Engineer: The target is a bacterial UPF0033 domain-containing protein, possibly just one domain of it, and the binder is a nanobody.

Target sequence: MVNLIVDAKGLACPLPIVKAKKGIDSLEAGQIMEVLTTDKGSMKDFQAWVHQTKHELIEAKEDQGVFTFTVKKRS

Starting nanobody: EVQLVESGGGLVQPGGSLRLSCAASGGSLRNYFVGWFRQAPGKEREFVAAILRSVGFRAYADSVKGRFTISADNSKNTAYLQMNSLKPEDTAVYYCAKFDEDLEADWGQGTLVTVSS

Computed backbone of the complex, before any changes:
């Protein structure tokens, strides 16, 4: 179940990550955020950010220039 | 609120190194994204590097990866950009920015880096 959708399409680095951090900070542990981006660096940035924050990256995909990241907040 | 002051720019030969500093006053940088951007003459401002110090997150533009390193010193409330292996195409005014949660940025006034023989 996705608890929050963060639309960061059209934003350039580092703004998608800035917006995602605000979103995940509003969640409780175990809740799920979906982030939409168009910045070409997003795949690397989100993988690094989720790894470094110890959250869980459930899914990362790209379709027609839109990246979708599904992130579960660590308990 | 937060004031940012860049320093460390100058003239350097190709292959040389410089370290830029971004000193903050009026607030801590610890829980905010801090980034470096640059603007060359006739070009748009472009992203260079960003750090979120609380979790050690760092991101770099592909054009500088492996040559530039962003870091921060919490005790000095200062972010740094170590620039190695400088090239003429790195010539630009370099700006430091701090981003709040609403995507609003505080910008420094910039420091000029010129890479030329």
């Amino acid at each position: 179940m996705v608890n929050l959708i963060v639309d960061a399409k059209g934003l350039a680095c580092p703004l998608p990550i800035v917006k995602a951090k605000k979103g995940i900070d509003s969640l409780e542990a175990g809740q799920i955020m979906e982030v939409l981006t168009t910045d070409k660096g997003s795949m690397k940035d989100f993988q690094a950010w989720v790894h470094q924050t110890k959250h869980e990256l459930i899914e990362a995909k790209e379709d027609q220039g839109v990246f979708t990241f599904t992130v579960k907040k660590r308990s | 609120e937060v004031q940012l002051v860049e320093s460390g720019g100058g003239l350097v030969q190709p292959g040389g190194s410089l370290r830029l500093s971004c000193a903050a006053s009026g607030g801590s940088l610890r829980n905010y994204f801090v980034g470096w951007f640059r603007q060359a003459p006739g070009k748009e401002r472009e992203f260079v590097a960003a750090i979120l110090r609380s979790v050690g997150f760092r991101a770099y533009a592909d054009s500088v990866k492996g040559r530039f390193t962003i870091s921060a010193d919490n005790s000095k409330n200062t972010a740094y950009l170590q620039m190695n292996s400088l090239k003429p195409e790195d010539t630009a005014v370099y700006y430091c920015a701090k981003f709040d949660e609403d995507l609003e940025a505080d910008w420094g006034q910039g420091t000029l880096v010129t890479v030329s023989s």

What is the site like?

Analyst: It is mostly helical. Target C13 and P14 lie in a loop, followed by hydrophobic L15, I17 and V18 and charged K21, K22 and D25. Another stretch supplies K44, D45, A48, W49, Q52 and T53. Numbering is sequential along each chain, not an antibody scheme. All structures and outcomes here are computed, so experiments might disagree.

Engineer: The first round puts V55→N, F57→N and R58→L into the binder's CDR2. Would you keep the variant or drop it?

Analyst: Drop it; predicted binding suffers badly. In the starting design, binder F57 lies against target I17, A48, W49 and Q52, with a backbone hydrogen bond to Q52. Binder V55 meets target T53, and R58 grazes Q52. The variant has no reliable pose, perhaps because small polar asparagines cannot cover that largely nonpolar surface.

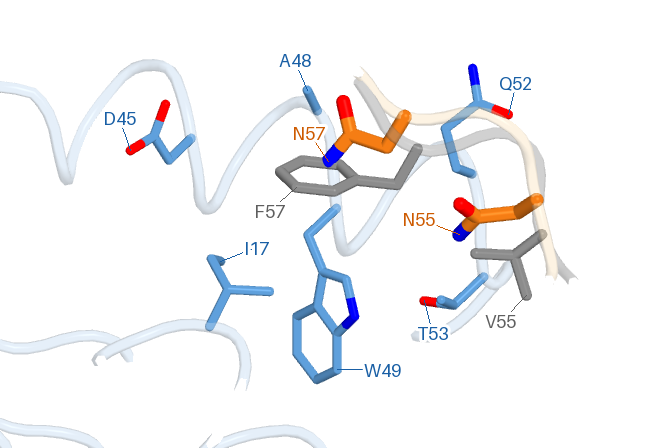
F57→N and V55→N beside target I17, A48, W49, Q52 and T53, with old side chains gray, new ones orange and target residues blue. Dashes in these pictures mark polar contacts in a single prediction; some don't hold up in repeat predictions, and the text doesn't count them.

Engineer: Would F33→I with F57→A outcompete the running best, still the starting design?

Analyst: No, it is predicted to lose heavily. Binder F33, in CDR1, normally covers target I17, V18 and K21. With both rings gone, the nanobody cannot be placed with confidence, and this round cannot divide the blame.

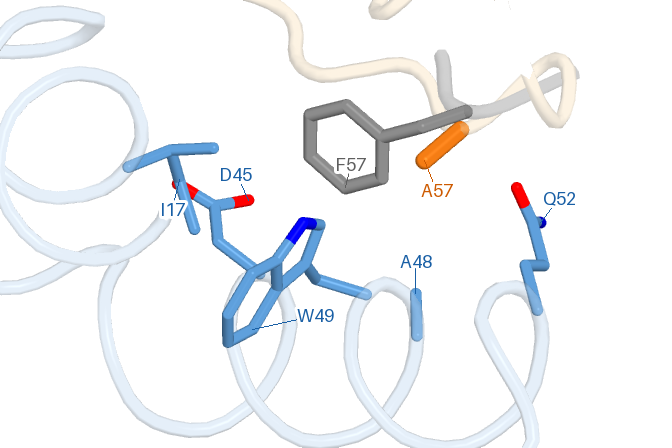
F57→A beside target I17, A48, W49 and Q52.

Engineer: Do F33→M, F57→T and R58→G give better affinity?

Analyst: No, far poorer predicted affinity, with no dependable pose. Methionine stays hydrophobic, but threonine is much smaller than phenylalanine and glycine may loosen CDR2. Lost coverage around target I17 and W49 is a plausible cause.

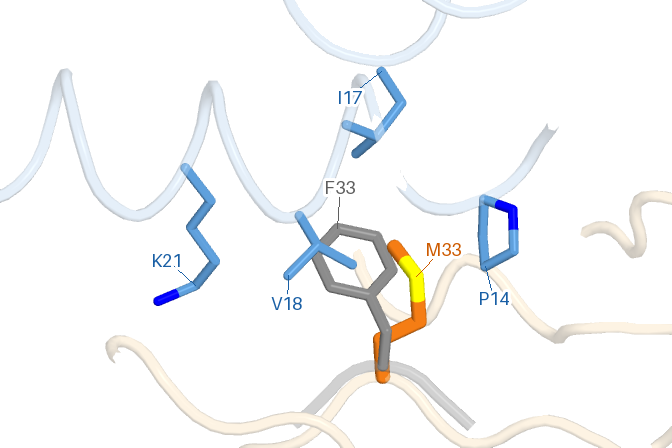
F33→M beside target P14, I17, V18 and K21.

Engineer: Would you keep or drop G56→T, F57→M and E101→W?

Analyst: Drop them; modelled binding falls sharply, and no clear pose emerges. Binder G56 had brushed target Q52, while E101 in CDR3 rested on target K22. Flexible methionine may be a poor stand-in for the flat ring at 57, though either bulkier replacement could also interfere.

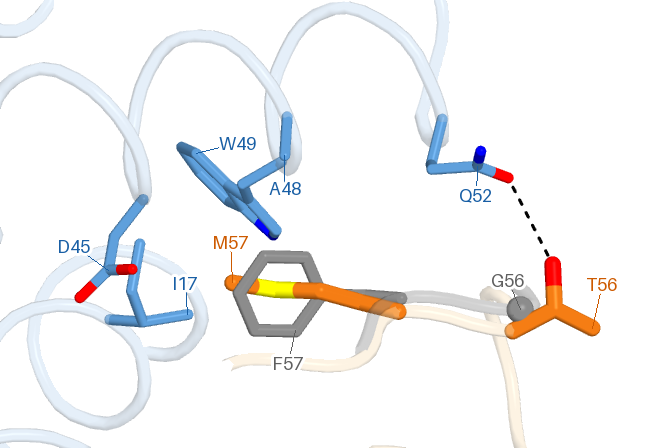
F57→M and G56→T beside target I17, A48, W49 and Q52.

Engineer: Would L52→V, V55→E and D100→N outcompete the running best?

Analyst: Plausibly not; they look evenly matched in the predictions, so the starting design stays. Binder V52 still meets target K21, and position 100 still skims V18. The new E55 forms a salt bridge with target K21 and a hydrogen bond to W49, but sits near negative D25. Binder A50 also loses target P14, and F57 loses Q52, so gains and losses may cancel.

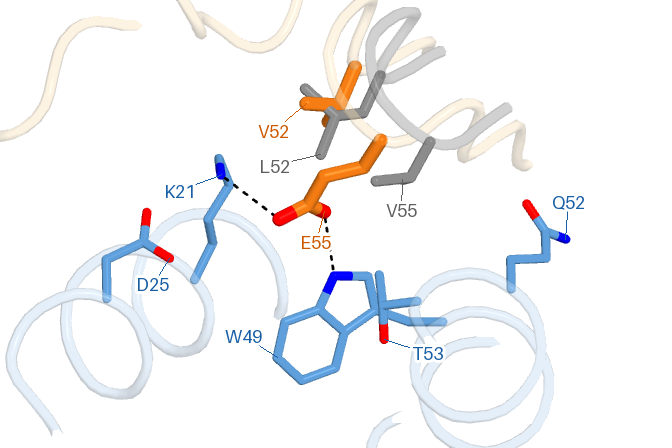
V55→E and L52→V beside target K21, D25, W49 and T53.

Engineer: Do N31→D, F33→I and L103→G give better affinity?

Analyst: Yes, better predicted affinity, and all three carry forward. Binder I33 keeps target I17 and V18 while trading K21 for P14, and D31 begins to brush K21. Binder G103 gives up leucine's packing against target L11, L15, V18 and K19, while F57 loses Q52 and E101 eases off K22. A branched side chain may suit the patch around P14, but no substitution is isolated, and the contacts alone don't explain the gain.

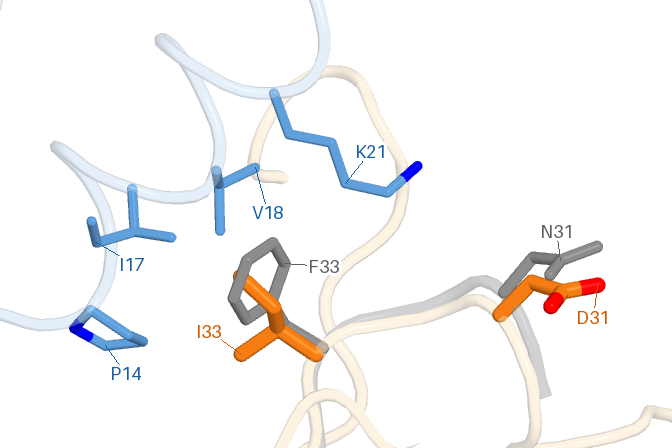
F33→I and N31→D beside target P14, I17, V18 and K21.

Engineer: On that new running best, would you keep F57→L, D100→T and D102→K?

Analyst: Drop them; computed binding suffers greatly, with no trustworthy pose. Binder D102 had formed a salt bridge with target K22, which lysine would be expected to repel. Leucine also removes the ring lying against target I17, D45, A48 and W49. Either could be responsible.

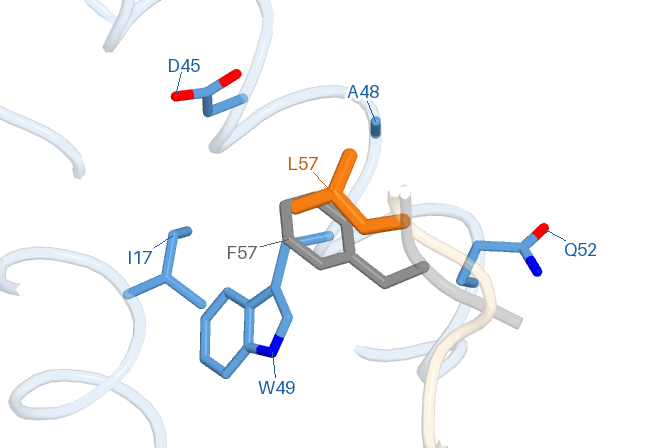
F57→L beside target I17, D45, A48 and W49.

Engineer: Would R53→T with G103→A outcompete the running best?

Analyst: Yes, it is predicted to, and both are kept. Binder position 53 has no steady contact before or after, and 103 still only grazes target L15 and V18. Elsewhere, binder D31 gains a salt bridge and a backbone hydrogen bond to target K21, and F57 regains Q52, although I33 loses I17 and V55 loses target T53. The benefit may be indirect: removing a positive arginine could help the loops settle around K21.

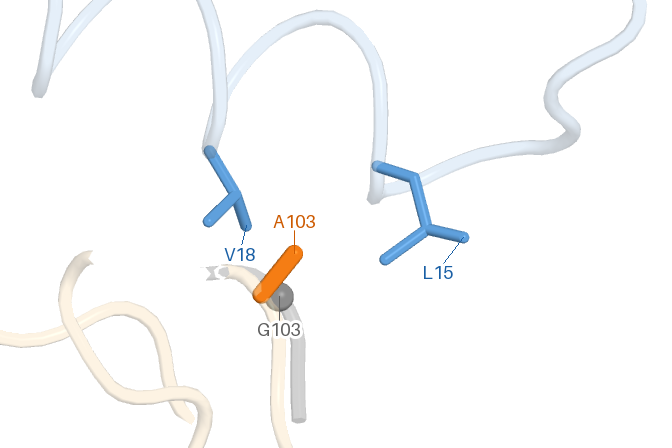
G103→A beside target L15 and V18.

Engineer: Do D31→Q, L52→D and D100→Y improve affinity?

Analyst: No, predicted affinity is poorer. Binder Q31 loses both bonds to target K21, while D52 picks up a salt bridge to that lysine and a hydrogen bond to W49. Binder Y100 hardly reaches target V18, and D102 loses its bridge to K22. The new polar contacts apparently don't repay those surrendered.

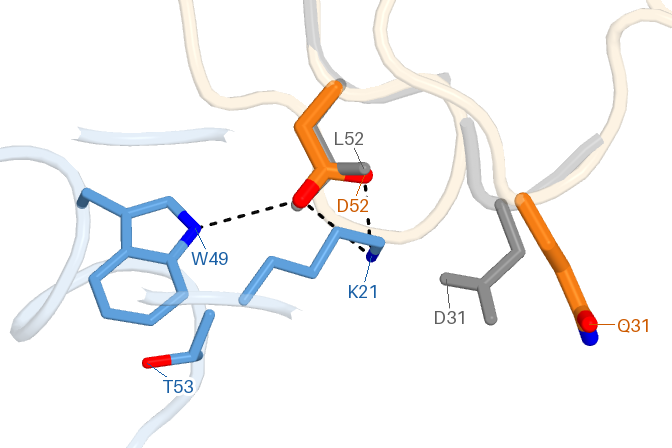
L52→D and D31→Q beside target K21, W49 and T53.

Engineer: Keep or drop D31→M, A59→N and D102→E?

Analyst: Drop them; modelled binding is much weaker. Binder M31 retains the backbone bond to target K21 but cannot pair with its charge. In CDR2, N59 gains a hydrogen bond to target D45 as F57 loses contact there, and binder E102 still bridges to K22. Losing the charge at 31 may matter, though the contacts don't explain so large a fall.

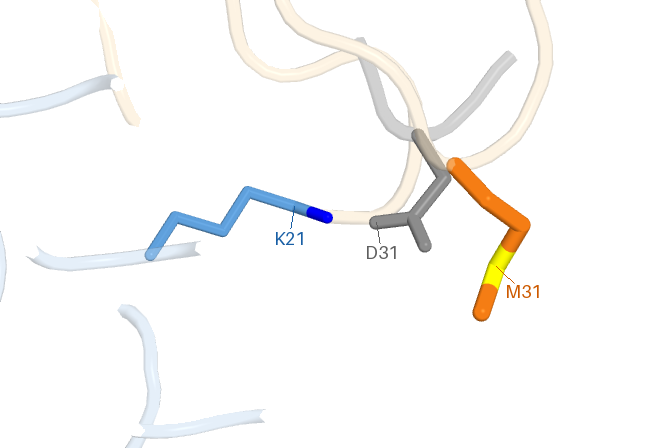
D31→M beside target K21.

Engineer: Would I33→M, A59→K and D100→I outcompete the running best?

Analyst: No, the variant is expected to lose. Binder M33 adds target I17, K59 forms a salt bridge with D45, E101 returns to K22, and I100 stays peripheral. However, binder framework residue F37 comes off target P14, and F57 comes off Q52. The longer side chains may make their contacts at the expense of their neighbours' fit.

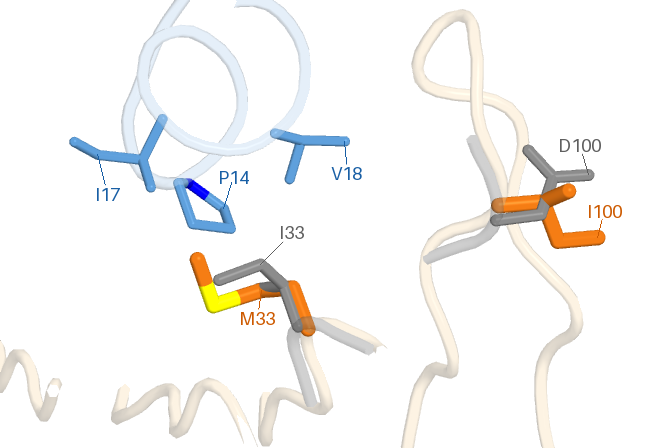
I33→M and D100→I beside target P14, I17 and V18.

Engineer: Do I33→L, G56→N and D102→F give better affinity?

Analyst: No, much poorer computed affinity. Binder L33 covers target P14, I17 and V18, but N56 loses the backbone hydrogen bond that glycine now makes to target Q52, and F102 cannot form the salt bridge to K22. Those polar losses seem the likelier cause; glycine may permit a backbone shape that other residues resist.

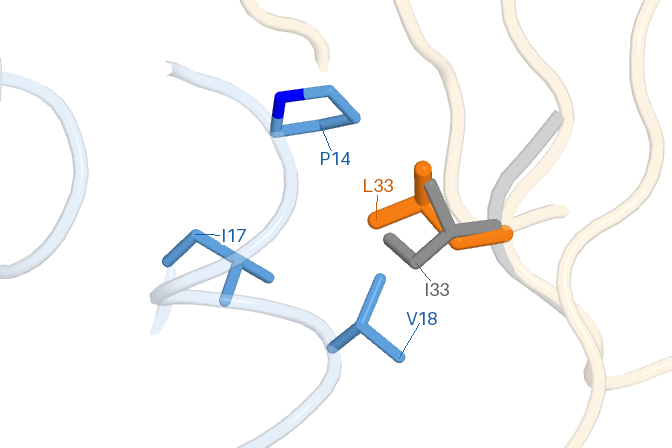
I33→L beside target P14, I17 and V18.

Engineer: Would you keep D31→Y, A59→G and F99→T?

Analyst: Drop them; predicted binding suffers severely, and the pose becomes uncertain. Binder F99, in CDR3, had spread across target P14, L15 and V18, a hydrophobic patch that threonine is probably too small and polar to cover. The acid facing target K21 disappears too, so the cause may be shared.

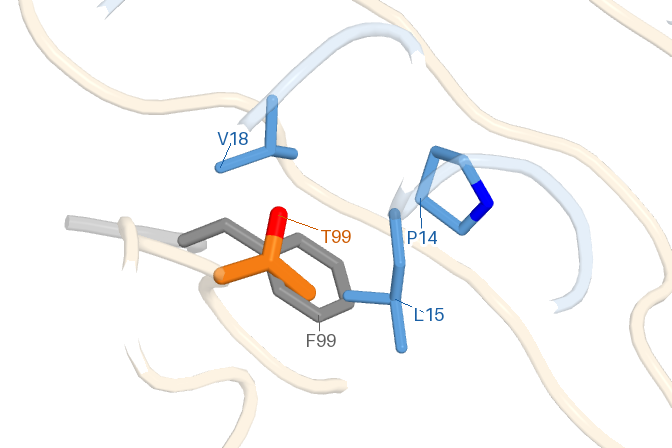
F99→T beside target P14, L15 and V18.

Engineer: Would S28→T, R30→Y and E101→D outcompete the running best?

Analyst: Yes, the predictions suggest so, and this becomes the running best. Binder positions 28 and 30 in CDR1 make no steady contact in either form, and 101 still only brushes target K22. Binder I33 does regain target I17. A shift in loop shape, or less positive charge approaching the target's lysines, might help, but the direct contacts offer little explanation.

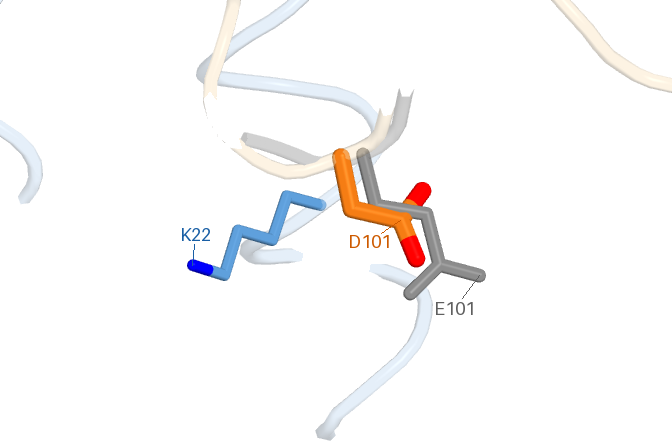
E101→D beside target K22.

Engineer: Do L52→V, G56→S and F99→L improve affinity?

Analyst: No, predicted affinity is far poorer. Binder L99 holds target V18 but lets go of P14 and L15, and I33 slips from P14 toward K21. Binder S56 loses the backbone bond to target Q52. V52 keeps its K21 contact and appeared in the evenly matched round, so I suspect the other two substitutions.

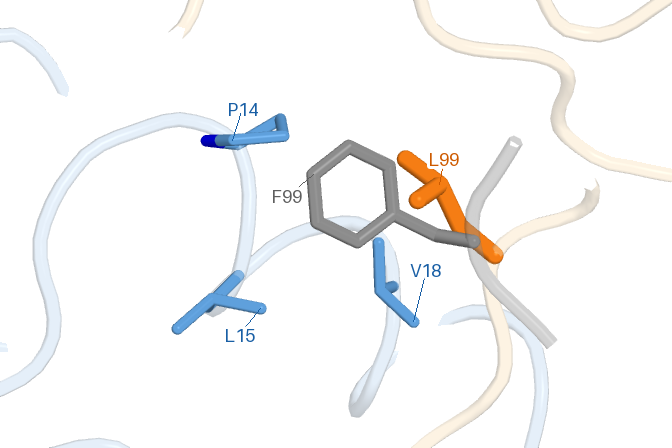
F99→L beside target P14, L15 and V18.

Engineer: Keep or drop I33→V with L52→E?

Analyst: Drop it; modelled binding suffers. The shorter binder V33 no longer reaches target I17. Binder E52 stays against target K21 and hydrogen-bonds to W49, but forms no salt bridge, while G56 loses its bond to target Q52. Those losses may outweigh the new bond and binder V55's return to target T53.

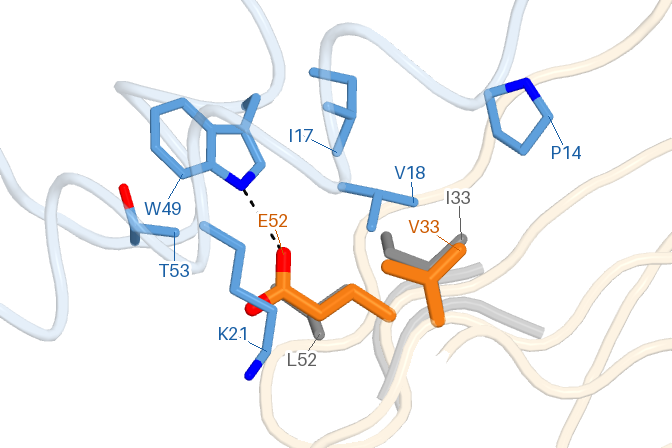
I33→V and L52→E beside target P14, I17, V18, K21 and W49.

Engineer: Would L52→W with V55→Y outcompete the running best?

Analyst: No, it is predicted to lose by a wide margin. Binder W52 spans target K21, W49 and T53, and Y55 moves from target Q52 to T53. But binder D31 loses its salt bridge to K21, and the backbone bond to target Q52 passes from G56 to F57. The large rings may push the loops out of a better arrangement.

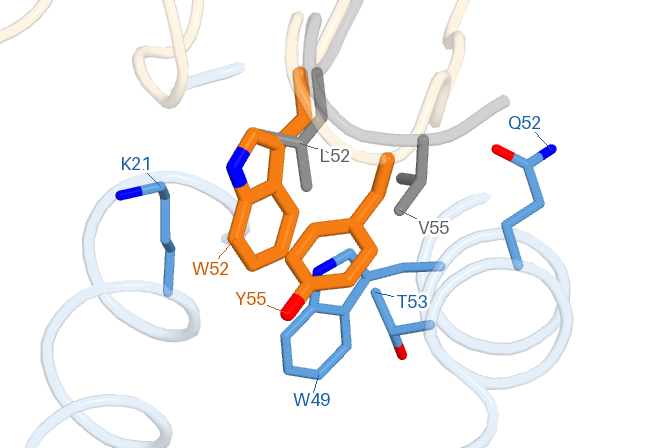
L52→W and V55→Y beside target K21, W49, Q52 and T53.

Engineer: Do I33→V, F57→A and D101→E give better affinity?

Analyst: No, far poorer expected affinity. Binder A57 retains target W49 and Q52 but cannot reach I17, D45 or A48. Binder V33 also loses I17, G56 loses its backbone bond, and E101 remains marginal. Shrinking both side chains probably leaves target I17 poorly covered.

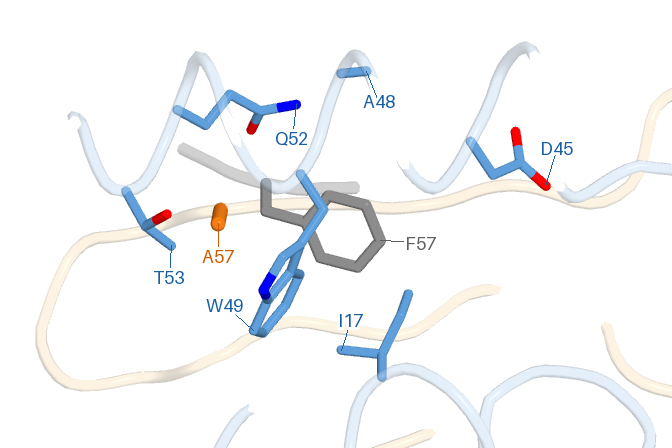
F57→A beside target I17, D45, A48, W49 and Q52.

Engineer: Would you keep D31→Y, I33→T and F57→G?

Analyst: Drop them; predicted binding is far worse, with no convincing pose. The binder gives up the charge paired with target K21, puts a polar group where isoleucine met P14, I17 and V18, and has no side chain left at 57. Any of these could contribute.

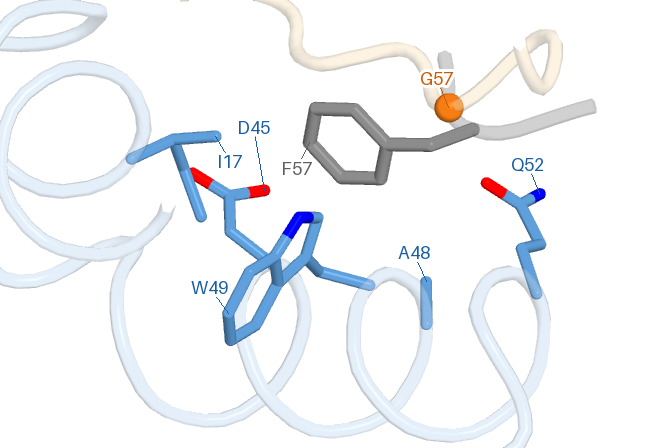
F57→G beside target I17, D45, A48, W49 and Q52.

Engineer: Which design comes out best overall?

Analyst: The one carrying S28→T, R30→Y, N31→D, F33→I, R53→T, E101→D and L103→A. It is predicted to bind far better than the start, with a confidently modelled interface.

Final nanobody: EVQLVESGGGLVQPGGSLRLSCAASGGTLYDYIVGWFRQAPGKEREFVAAILTSVGFRAYADSVKGRFTISADNSKNTAYLQMNSLKPEDTAVYYCAKFDDDAEADWGQGTLVTVSS

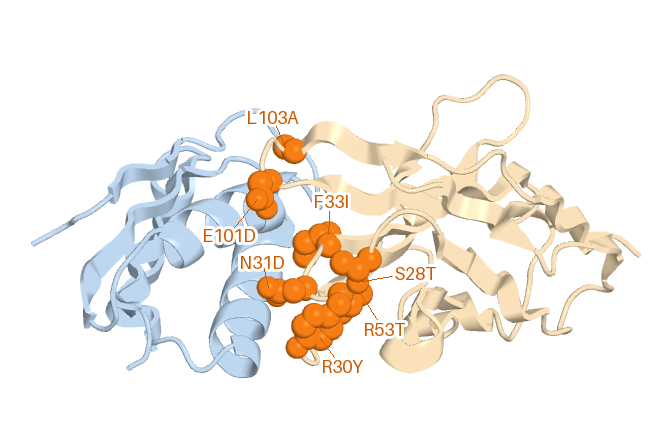
The whole final complex, with the target pale blue, the binder pale orange and side chains that differ from the start as orange spheres.

Engineer: What does this target want from a binder?

Analyst: The predictions favor a hydrophobic centre with two aromatic anchors: binder F57 against target I17, D45, A48, W49 and Q52, and binder F99 across target P14, L15 and V18. Every variant replacing either fares far worse, though always with other substitutions present. Binder I33 adds a branched hydrophobe over target P14, I17 and V18, while framework F47 and CDR2 A50 also cover P14.

Around that centre, they favor aspartates at binder 31 and 102 to pair with target K21 and K22, glycine at 56 for its backbone bond to target Q52, and modest side chains at binder 52 and 55. They disfavor shrinking the anchors, removing those acids or crowding CDR2 with more large rings. An extra salt bridge or hydrogen bond brings no predicted gain in the variants where it comes with lost contacts at these anchors or at the flanking lysines, unless the wider fit also improves.